Mutating a nanobody against an Acidianus DUF2299 domain-containing protein

Target, the DUF2299 domain-containing protein from Acidianus: MEEIDWDHYTKLLPTLEGTITEFVGRLTKAGIEKVSYDIFPFDIASVVVGFQWNGYRLSISLEDIKIIHGSIKIAFRLRVSVAKEVSLKKVYYSDQELQKDLTVKSIAEEVIQTNPKEILCVLMKGYNVLRDNFKDLPTIESKC

Starting nanobody, numbered sequentially along the chain: EVQLVESGGGLVQAGGSLRLSCVASGIDARLYGTAWYRQPPGNERDWVATIRYRKTEYADSVKGRFTVSRDNAKNTLYLQMNSLEPEDTATYYCWDDFWFIWGQGTLVTVSS

This is the structural model for those sequences.
């Protein structure tokens, strides 16, 4: 039976953070801008990485992270998402630009069970899905 | 449609408290609202507070009085505002640093 074990999830956090930081570094070295990530250790165990490319906001997330009972493996849902960035102006007191047209679409979704040490490879898999849909995305370091 | 919706604004006496909420919604993706900003009447939009993994930060003018928090299961960002002053009067906006979007704002008026 699989359960969310919040104590073991918090012990996984340094590995998640280190792996995400390495992946973010690869994106940054390739010239990708506005790269951000967050880790949600409470309520929902998940991590997300996002960045900007040619008028799009692109995202790779690992959702609903669970530790598999009796195993060193984890399970989660890999999601790859795309939003066409609406040209946003900074909001000043007299200038309002509509943000209502932003549409976020999930372009891939896969349930994965794997070893925590393979998480970097999973993130690379997500990036390759984005490259299949955005052919001009740069090649990044692929070693995992 | 993807959007951030603030609520909880209103009129309150100086010294009072309000709790603002920002509910994020989307059809195909999760939004995570990460910050609060405020725009006093006739002025620029100013940063108030940001919540991040392991780190929460506040503007000096609100430290000790305001607390930001997040309920990820409800996809909701909160701002608890205590010891309100007339200078806190503003439209308060929620901001998502991941998707770079703003909410519509909720007006807070603090009377003397």
């Amino acid at each position: 039976m699989e359960e969310i074990d919040w104590d073991h999830y918090t012990k996984l956090l340094p590995t998640l953070e280190g792996t995400i930081t390495e992946f973010v570094g690869r994106l940054t070295k390739a010239g990708i801008e506005k790269v951000s990530y967050d880790i949600f250790p409470f309520d929902i165990a998940s991590v997300v990485v996002g960045f900007q490319w040619n008028g799009y906001r692109l995202s790779i997330s690992l959702e609903d992270i669970k530790i598999i009972h009796g195993s060193i493996k984890i399970a989660f849902r890999l999601r790859v998402s795309v939003a066409k960035e609406v040209s946003l102006k900074k909001v000043y007191y007299s200038d309002q630009e509509l943000q209502k047209d932003l549409t976020v679409k999930s372009i891939a979704e896969e349930v994965i069970q794997t070893n925590p040490k393979e998480i970097l490879c999973v993130l690379m898999k997500g990036y390759n899905v984005l490259r299949d849909n955005f052919k001009d995305l740069p090649t990044i370091e692929s070693k995992c | 449609e993807v959007q951030l919706v603030e609520s909880g604004g209103g009129l309150v006496q100086a010294g009072g408290s309000l709790r603002l909420s920002c509910v994020a919604s989307g059809i195909d993706a999760r939004l995570y609202g990460t910050a609060w900003y405020r725009q006093p009447p006739g002025n620029e939009r100013d940063w108030v507070a940001t919540i991040r993994y392991r780190k929460t930060e506040y503007a000096d003018s609100v430290k000790g009085r305001f607390t930001v928090s997040r309920d990820n299961a409800k996809n909701t960002l909160y701002l608890q505002m205590n010891s309100l002053e007339p200078e806190d009067t503003a439209t308060y906006y929620c901001w998502d640093d991941f998707w770079f979007i703003w909410g519509q704002g909720t007006l807070v008026t603090v009377s003397s």

All structures and binding effects described here are computed predictions, not experimental findings.

1. Q: What do the nanobody mutations A29→S and R52→E do together? A: They are predicted to diminish binding. A29 in CDR1 has no lasting target contact, and R52 in CDR2 grazes target D38. The mutant cannot be placed reliably on the target. Glutamate may repel D38, but neither mutation is tested alone.

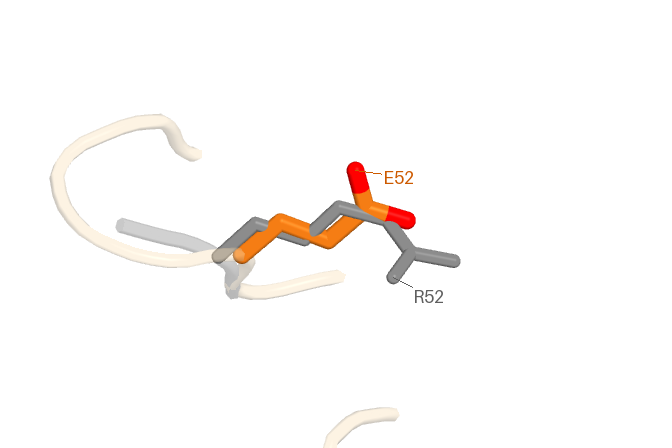
R52→E overlaid on the earlier pose, with no target residue near enough to draw; close-ups show old side chains gray, new ones orange and target residues blue. These views use one predicted model apiece and draw its polar contacts as dashes; the description keeps to bonds found in a majority of the models.

2. Q: How does the binder fare with Y53→R and W99→D? A: It scores below the starting design. Y53 in CDR2 rests against target L13, I39 and P41, and W99 in CDR3 against target R57, S59, A83 and V104. Charged replacements probably suit these largely nonpolar patches poorly, and the mutant's placement is uncertain.

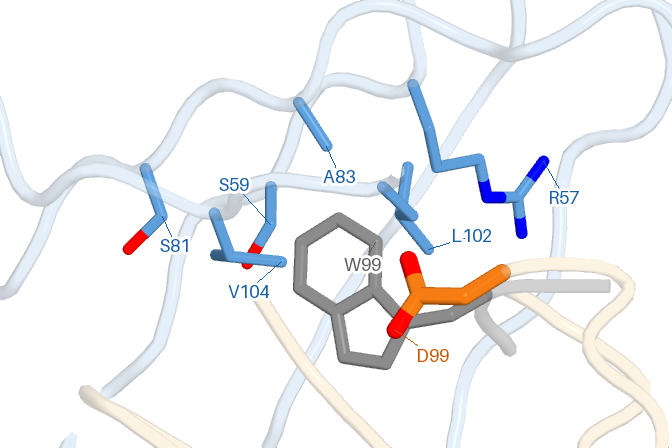
W99→D overlaid on the earlier pose, with target R57, S59, S81, A83, L102 and V104.

3. Q: What about Y53→E alone? A: It is predicted to destabilize the complex. The ring that meets target L13, I39 and P41 is gone, and no dependable binding arrangement emerges. Both charges have now fared poorly at binder position 53, suggesting that hydrophobic packing matters here.

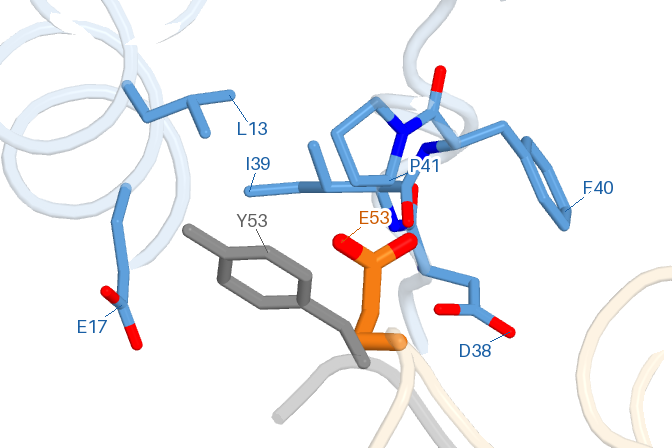
Y53→E overlaid on the earlier pose, with target L13, E17, I39 and P41.

4. Q: What follows from D97→A in CDR3? A: The mutant scores below the starting design. Its position on the target is unresolved. Binder D97 has no persistent target partner at this stage, so the contacts do not explain the result.

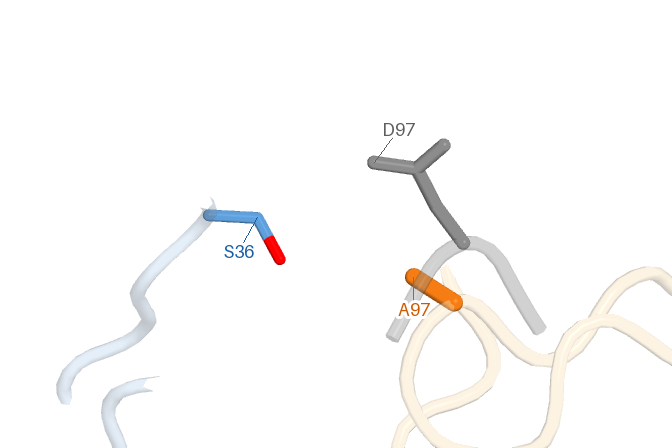
D97→A overlaid on the earlier pose, with target S36.

5. Q: How does I101→E in CDR3 affect binding? A: It is predicted to diminish binding. Binder I101 lies against target L102, whereas the mutant has no trustworthy placement. A carboxylate is probably a poor substitute in this pairing of hydrophobic side chains.

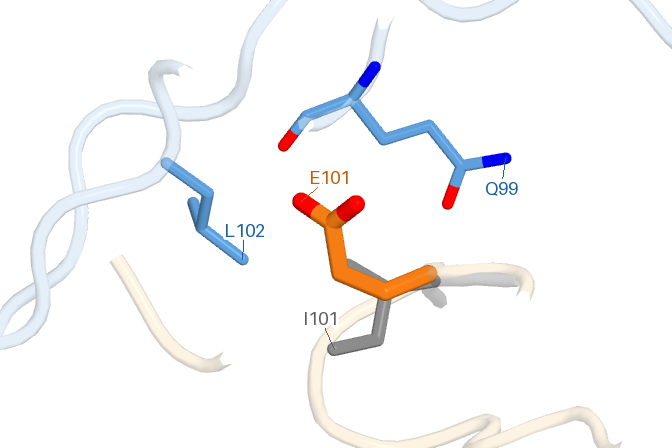
I101→E overlaid on the earlier pose, with target Q99 and L102.

6. Q: What happens with Y32→M and R52→H? A: The pair is predicted to destabilize the complex. Binder Y32 in CDR1 leans on target F40 and V48, and binder R52 brushes target D38. The new contacts are uncertain, and losing either the ring or the positive charge could be responsible.

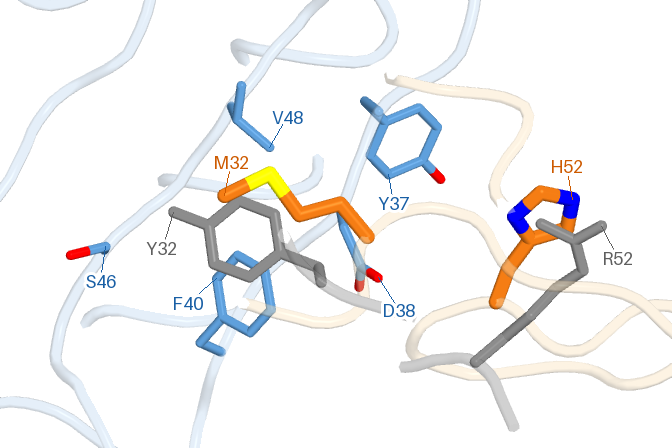
Y32→M and R52→H with target Y37, D38, F40, S46 and V48.

7. Q: What if Y32→M is paired with F98→M in CDR3? A: This mutant is predicted to boost binding and becomes the best design so far. Binder M32 gives up the tyrosine's contacts. M98 keeps the packing against target V48 and S59 and the backbone hydrogen bond to target R57, but leaves V49 and G50. Binder D97 and F100 now engage target R57, and binder Y53 reaches target E17, while framework W102 loses target V91. A flexible methionine may let CDR3 settle differently, though neither mutation can take sole credit.

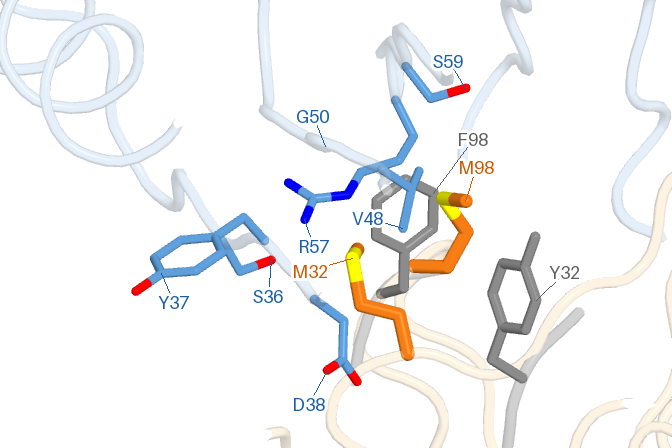
F98→M and Y32→M with target D38, V48, G50, R57 and S59.

8. Q: What does W99→F do? A: It scores below the best design so far. The tryptophan spans target R57, S59, S81, A83, L102 and V104, while phenylalanine reaches only A83 and V104. Aromatic character alone seems insufficient, as this patch appears to need the broader indole ring.

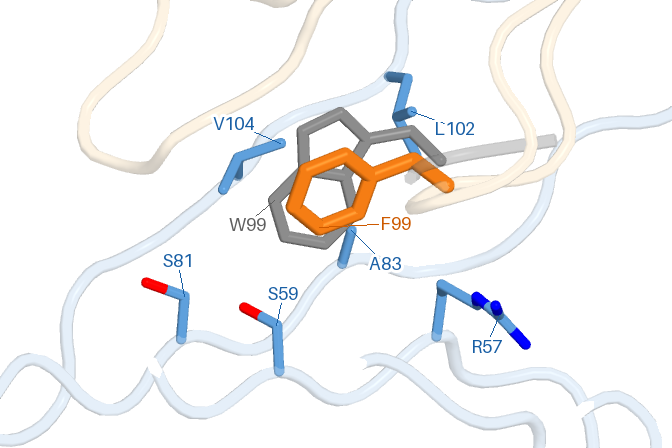
W99→F with target R57, S59, S81, A83, L102 and V104.

9. Q: How does F100→Q in CDR3 fare? A: It is predicted to stabilize the complex and is kept. Phenylalanine contacts target K34 and R57, and glutamine retains R57. A polar amide plausibly suits these charged neighbors better than a nonpolar ring, although no new hydrogen bond appears.

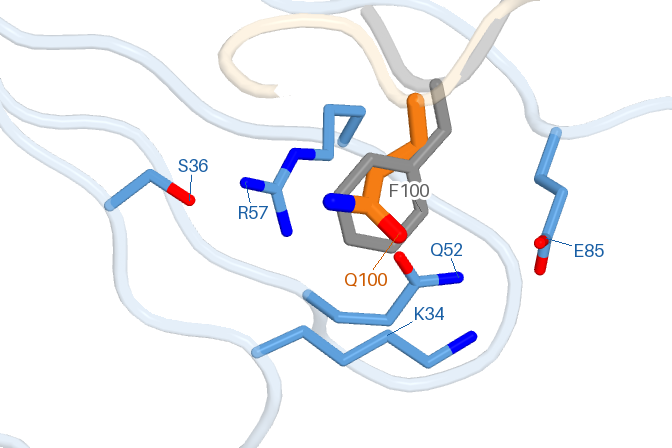
F100→Q with target K34, S36, Q52, R57 and E85.

10. Q: What comes of combining T34→L, D97→N and M98→F? A: The mutant scores far below the best design so far. Beforehand, binder T34 in CDR1 skims target D38, D97 hydrogen-bonds to target S36 and R57, and M98 sits against target V48, V49 and G50. Afterward, no reliable arrangement is found. Disturbing CDR3's fit is a plausible cause, but the three effects cannot be separated.

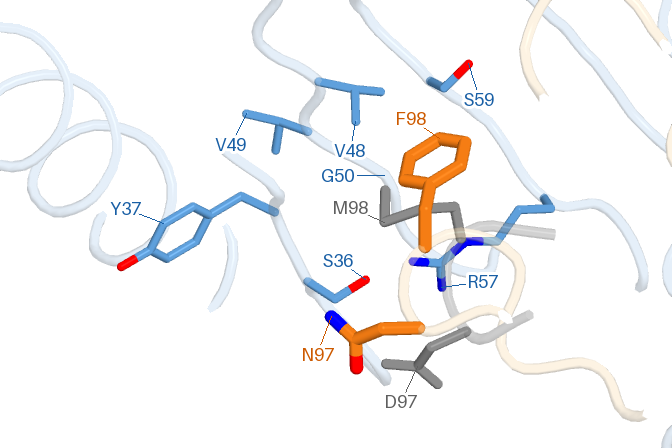
M98→F and D97→N with target S36, V48, V49, G50 and R57.

11. Q: What is the effect of D97→Q alone? A: It is predicted to diminish binding sharply. Glutamine keeps a backbone hydrogen bond to target S36, but loses aspartate's additional bond to S36 and its backbone bond to target R57. Binder Y53 also loses its backbone bond to target D38. With the alanine result, this suggests that aspartate's short reach, its charge or both help position the loop.

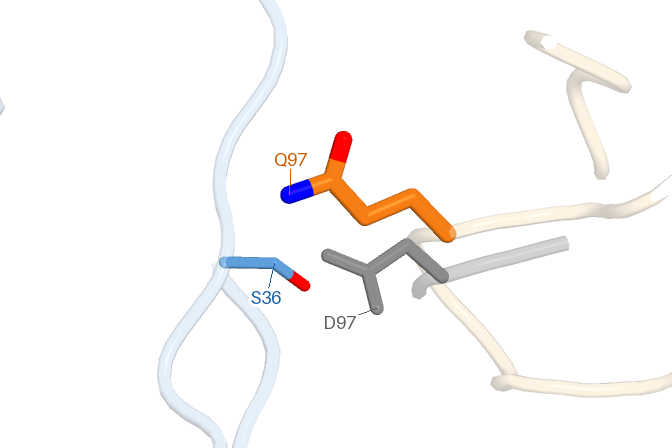
D97→Q with target S36.

12. Q: And M98→F with Q100→D? A: Together they are predicted to destabilize the complex greatly. Binder M98 covers target V48 through G50 and Q100 touches target R57, but the mutant's contacts cannot be assigned. Both mutants restoring F98 do badly, hinting that the ring fits poorly, though neither isolates it.

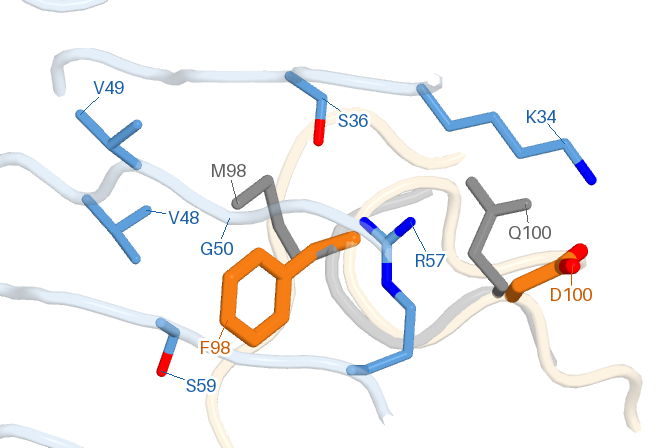
M98→F and Q100→D with target K34, V48, V49, G50 and R57.

13. Q: What do D28→I and M32→S in CDR1 bring? A: The mutant scores above the best design so far and replaces it. I28 drops the aspartate's contact with target V104, while S32 lightly touches target Y37, D38 and V48. A small hydroxyl side chain may suit the area near D38, but these faint contacts explain little.

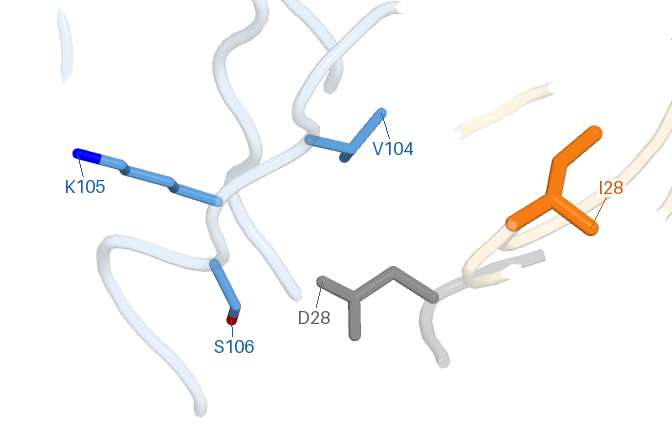
D28→I with target V104, K105 and S106.

14. Q: How do G33→S in CDR1 and R54→K in CDR2 fare? A: They are predicted to boost binding, and both carry forward. S33 loses glycine's backbone hydrogen bond to target D38, while K54 preserves the salt bridge to target E17. Binder R30 gains packing with target V48, and binder W99 with target S81, so the benefit may be indirect.

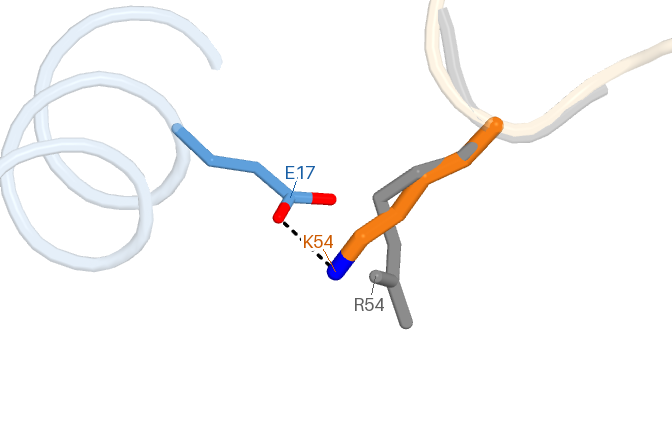
R54→K with target E17.

15. Q: What results from G26→K, I28→D and M98→I? A: The trio is predicted to stabilize the complex and is kept. Binder position 26 has no stable contact before or after, and the restored D28 only grazes target R79. I98 retains target S36, V48, V49 and the backbone bond to R57, exchanging Y37 for G50. Binder R30 also reaches target S61. Branched isoleucine may fit these strands well, though its contribution is not isolated.

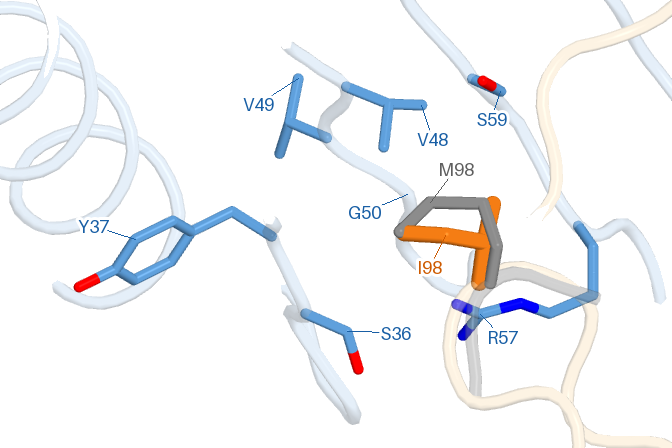
M98→I with target S36, Y37, V48, V49, G50 and R57.

16. Q: What about L31→Q and T34→I in CDR1? A: This mutant scores below the best design so far. Q31 trades a faint contact with target F40 for a hydrogen bond to target S81, and I34 loses threonine's light touch on target D38. Binder Y53 gains target L13 but loses its backbone bond to D38, and binder R30 leaves target S61. The losses apparently outweigh the gains.

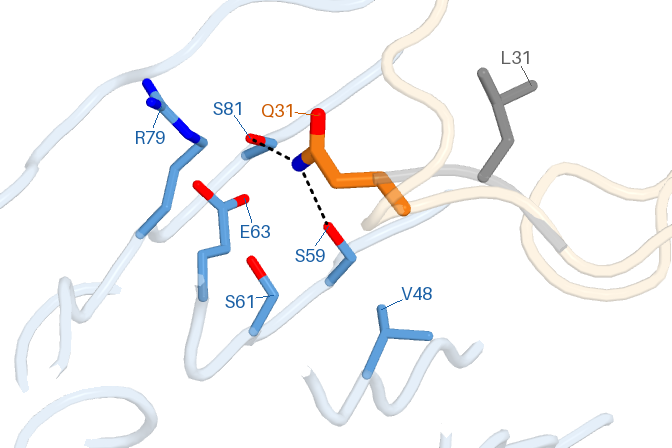
L31→Q with target V48, S59, S61, E63, R79 and S81.

17. Q: What happens with Y53→N, D97→N and W99→L? A: They are predicted to diminish binding severely. The mutations remove the rings lying on target I39 and P41 and on the patch around target A83, and alter the partner of target S36. No credible placement remains, consistent with the earlier setbacks at each position.

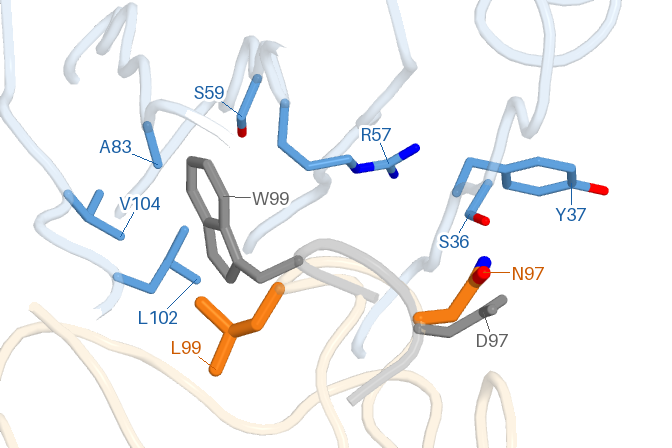
W99→L and D97→N overlaid on the earlier pose, with target S36, R57, A83 and V104.

18. Q: How does CDR1 respond to R30→Y, S32→R and T34→K? A: The mutant scores far below the best design so far. Y30 keeps target I44 but exchanges F40, V48 and S61 for S46 and E63. R32 meets target F40, losing serine's hydrogen bond to target D38. Binder K34 forms a salt bridge with D38, yet binder Y53 loses its backbone bond there. The bulkier side chains probably disrupt more than the salt bridge repays.

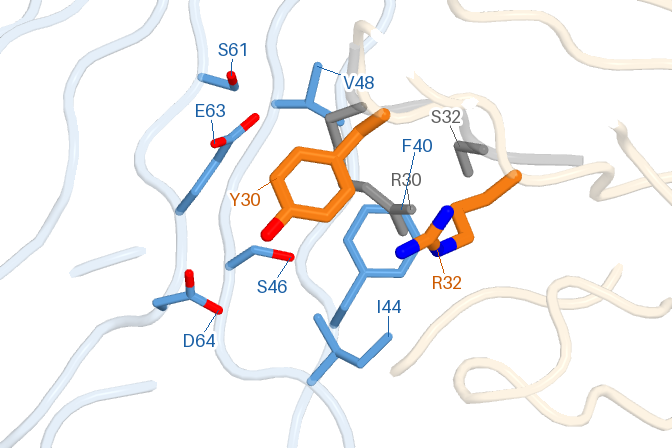
R30→Y and S32→R with target F40, I44, S46, V48, S61 and E63.

The best design overall is mutant 15: EVQLVESGGGLVQAGGSLRLSCVASKIDARLSSTAWYRQPPGNERDWVATIRYKKTEYADSVKGRFTVSRDNAKNTLYLQMNSLEPEDTATYYCWDDIWQIWGQGTLVTVSS

It scores far above the start, with a confidently modelled interface. Its net mutations are G26→K, Y32→S, G33→S, R54→K, F98→I and F100→Q.

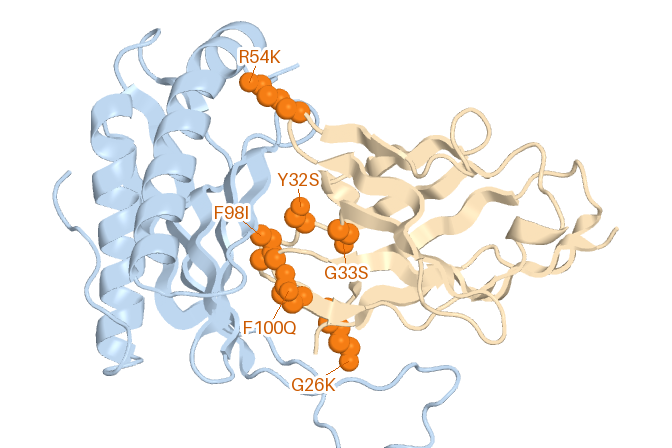
The final complex, with the target pale blue, the binder pale orange and side chains that differ from the start as orange spheres.

The predictions favor a binder whose CDR3 combines polar anchoring with hydrophobic packing. That means aspartate at 97 for target S36, an aliphatic side chain at 98 for target V48 through G50, and tryptophan at 99 for the patch from target R57 to V104. A neutral polar residue suits position 100, beside target K34 and R57, and a hydrophobic one suits 101, against target L102.

Elsewhere on the binder, they favor tyrosine at 53 against target I39 and P41, a positive charge at 54 for target E17, and a small hydrogen-bonding residue at 32 for target D38. The best design also retains R30, R52 and framework R70 and N72, which contact the target stretch from Y37 to I44.

The predictions argue against charges at binder positions 53 and 101, a smaller side chain at 99 and replacing D97. On weaker evidence from combined mutations, it is also best to avoid replacing R52, restoring F98 or crowding positions 32 and 34.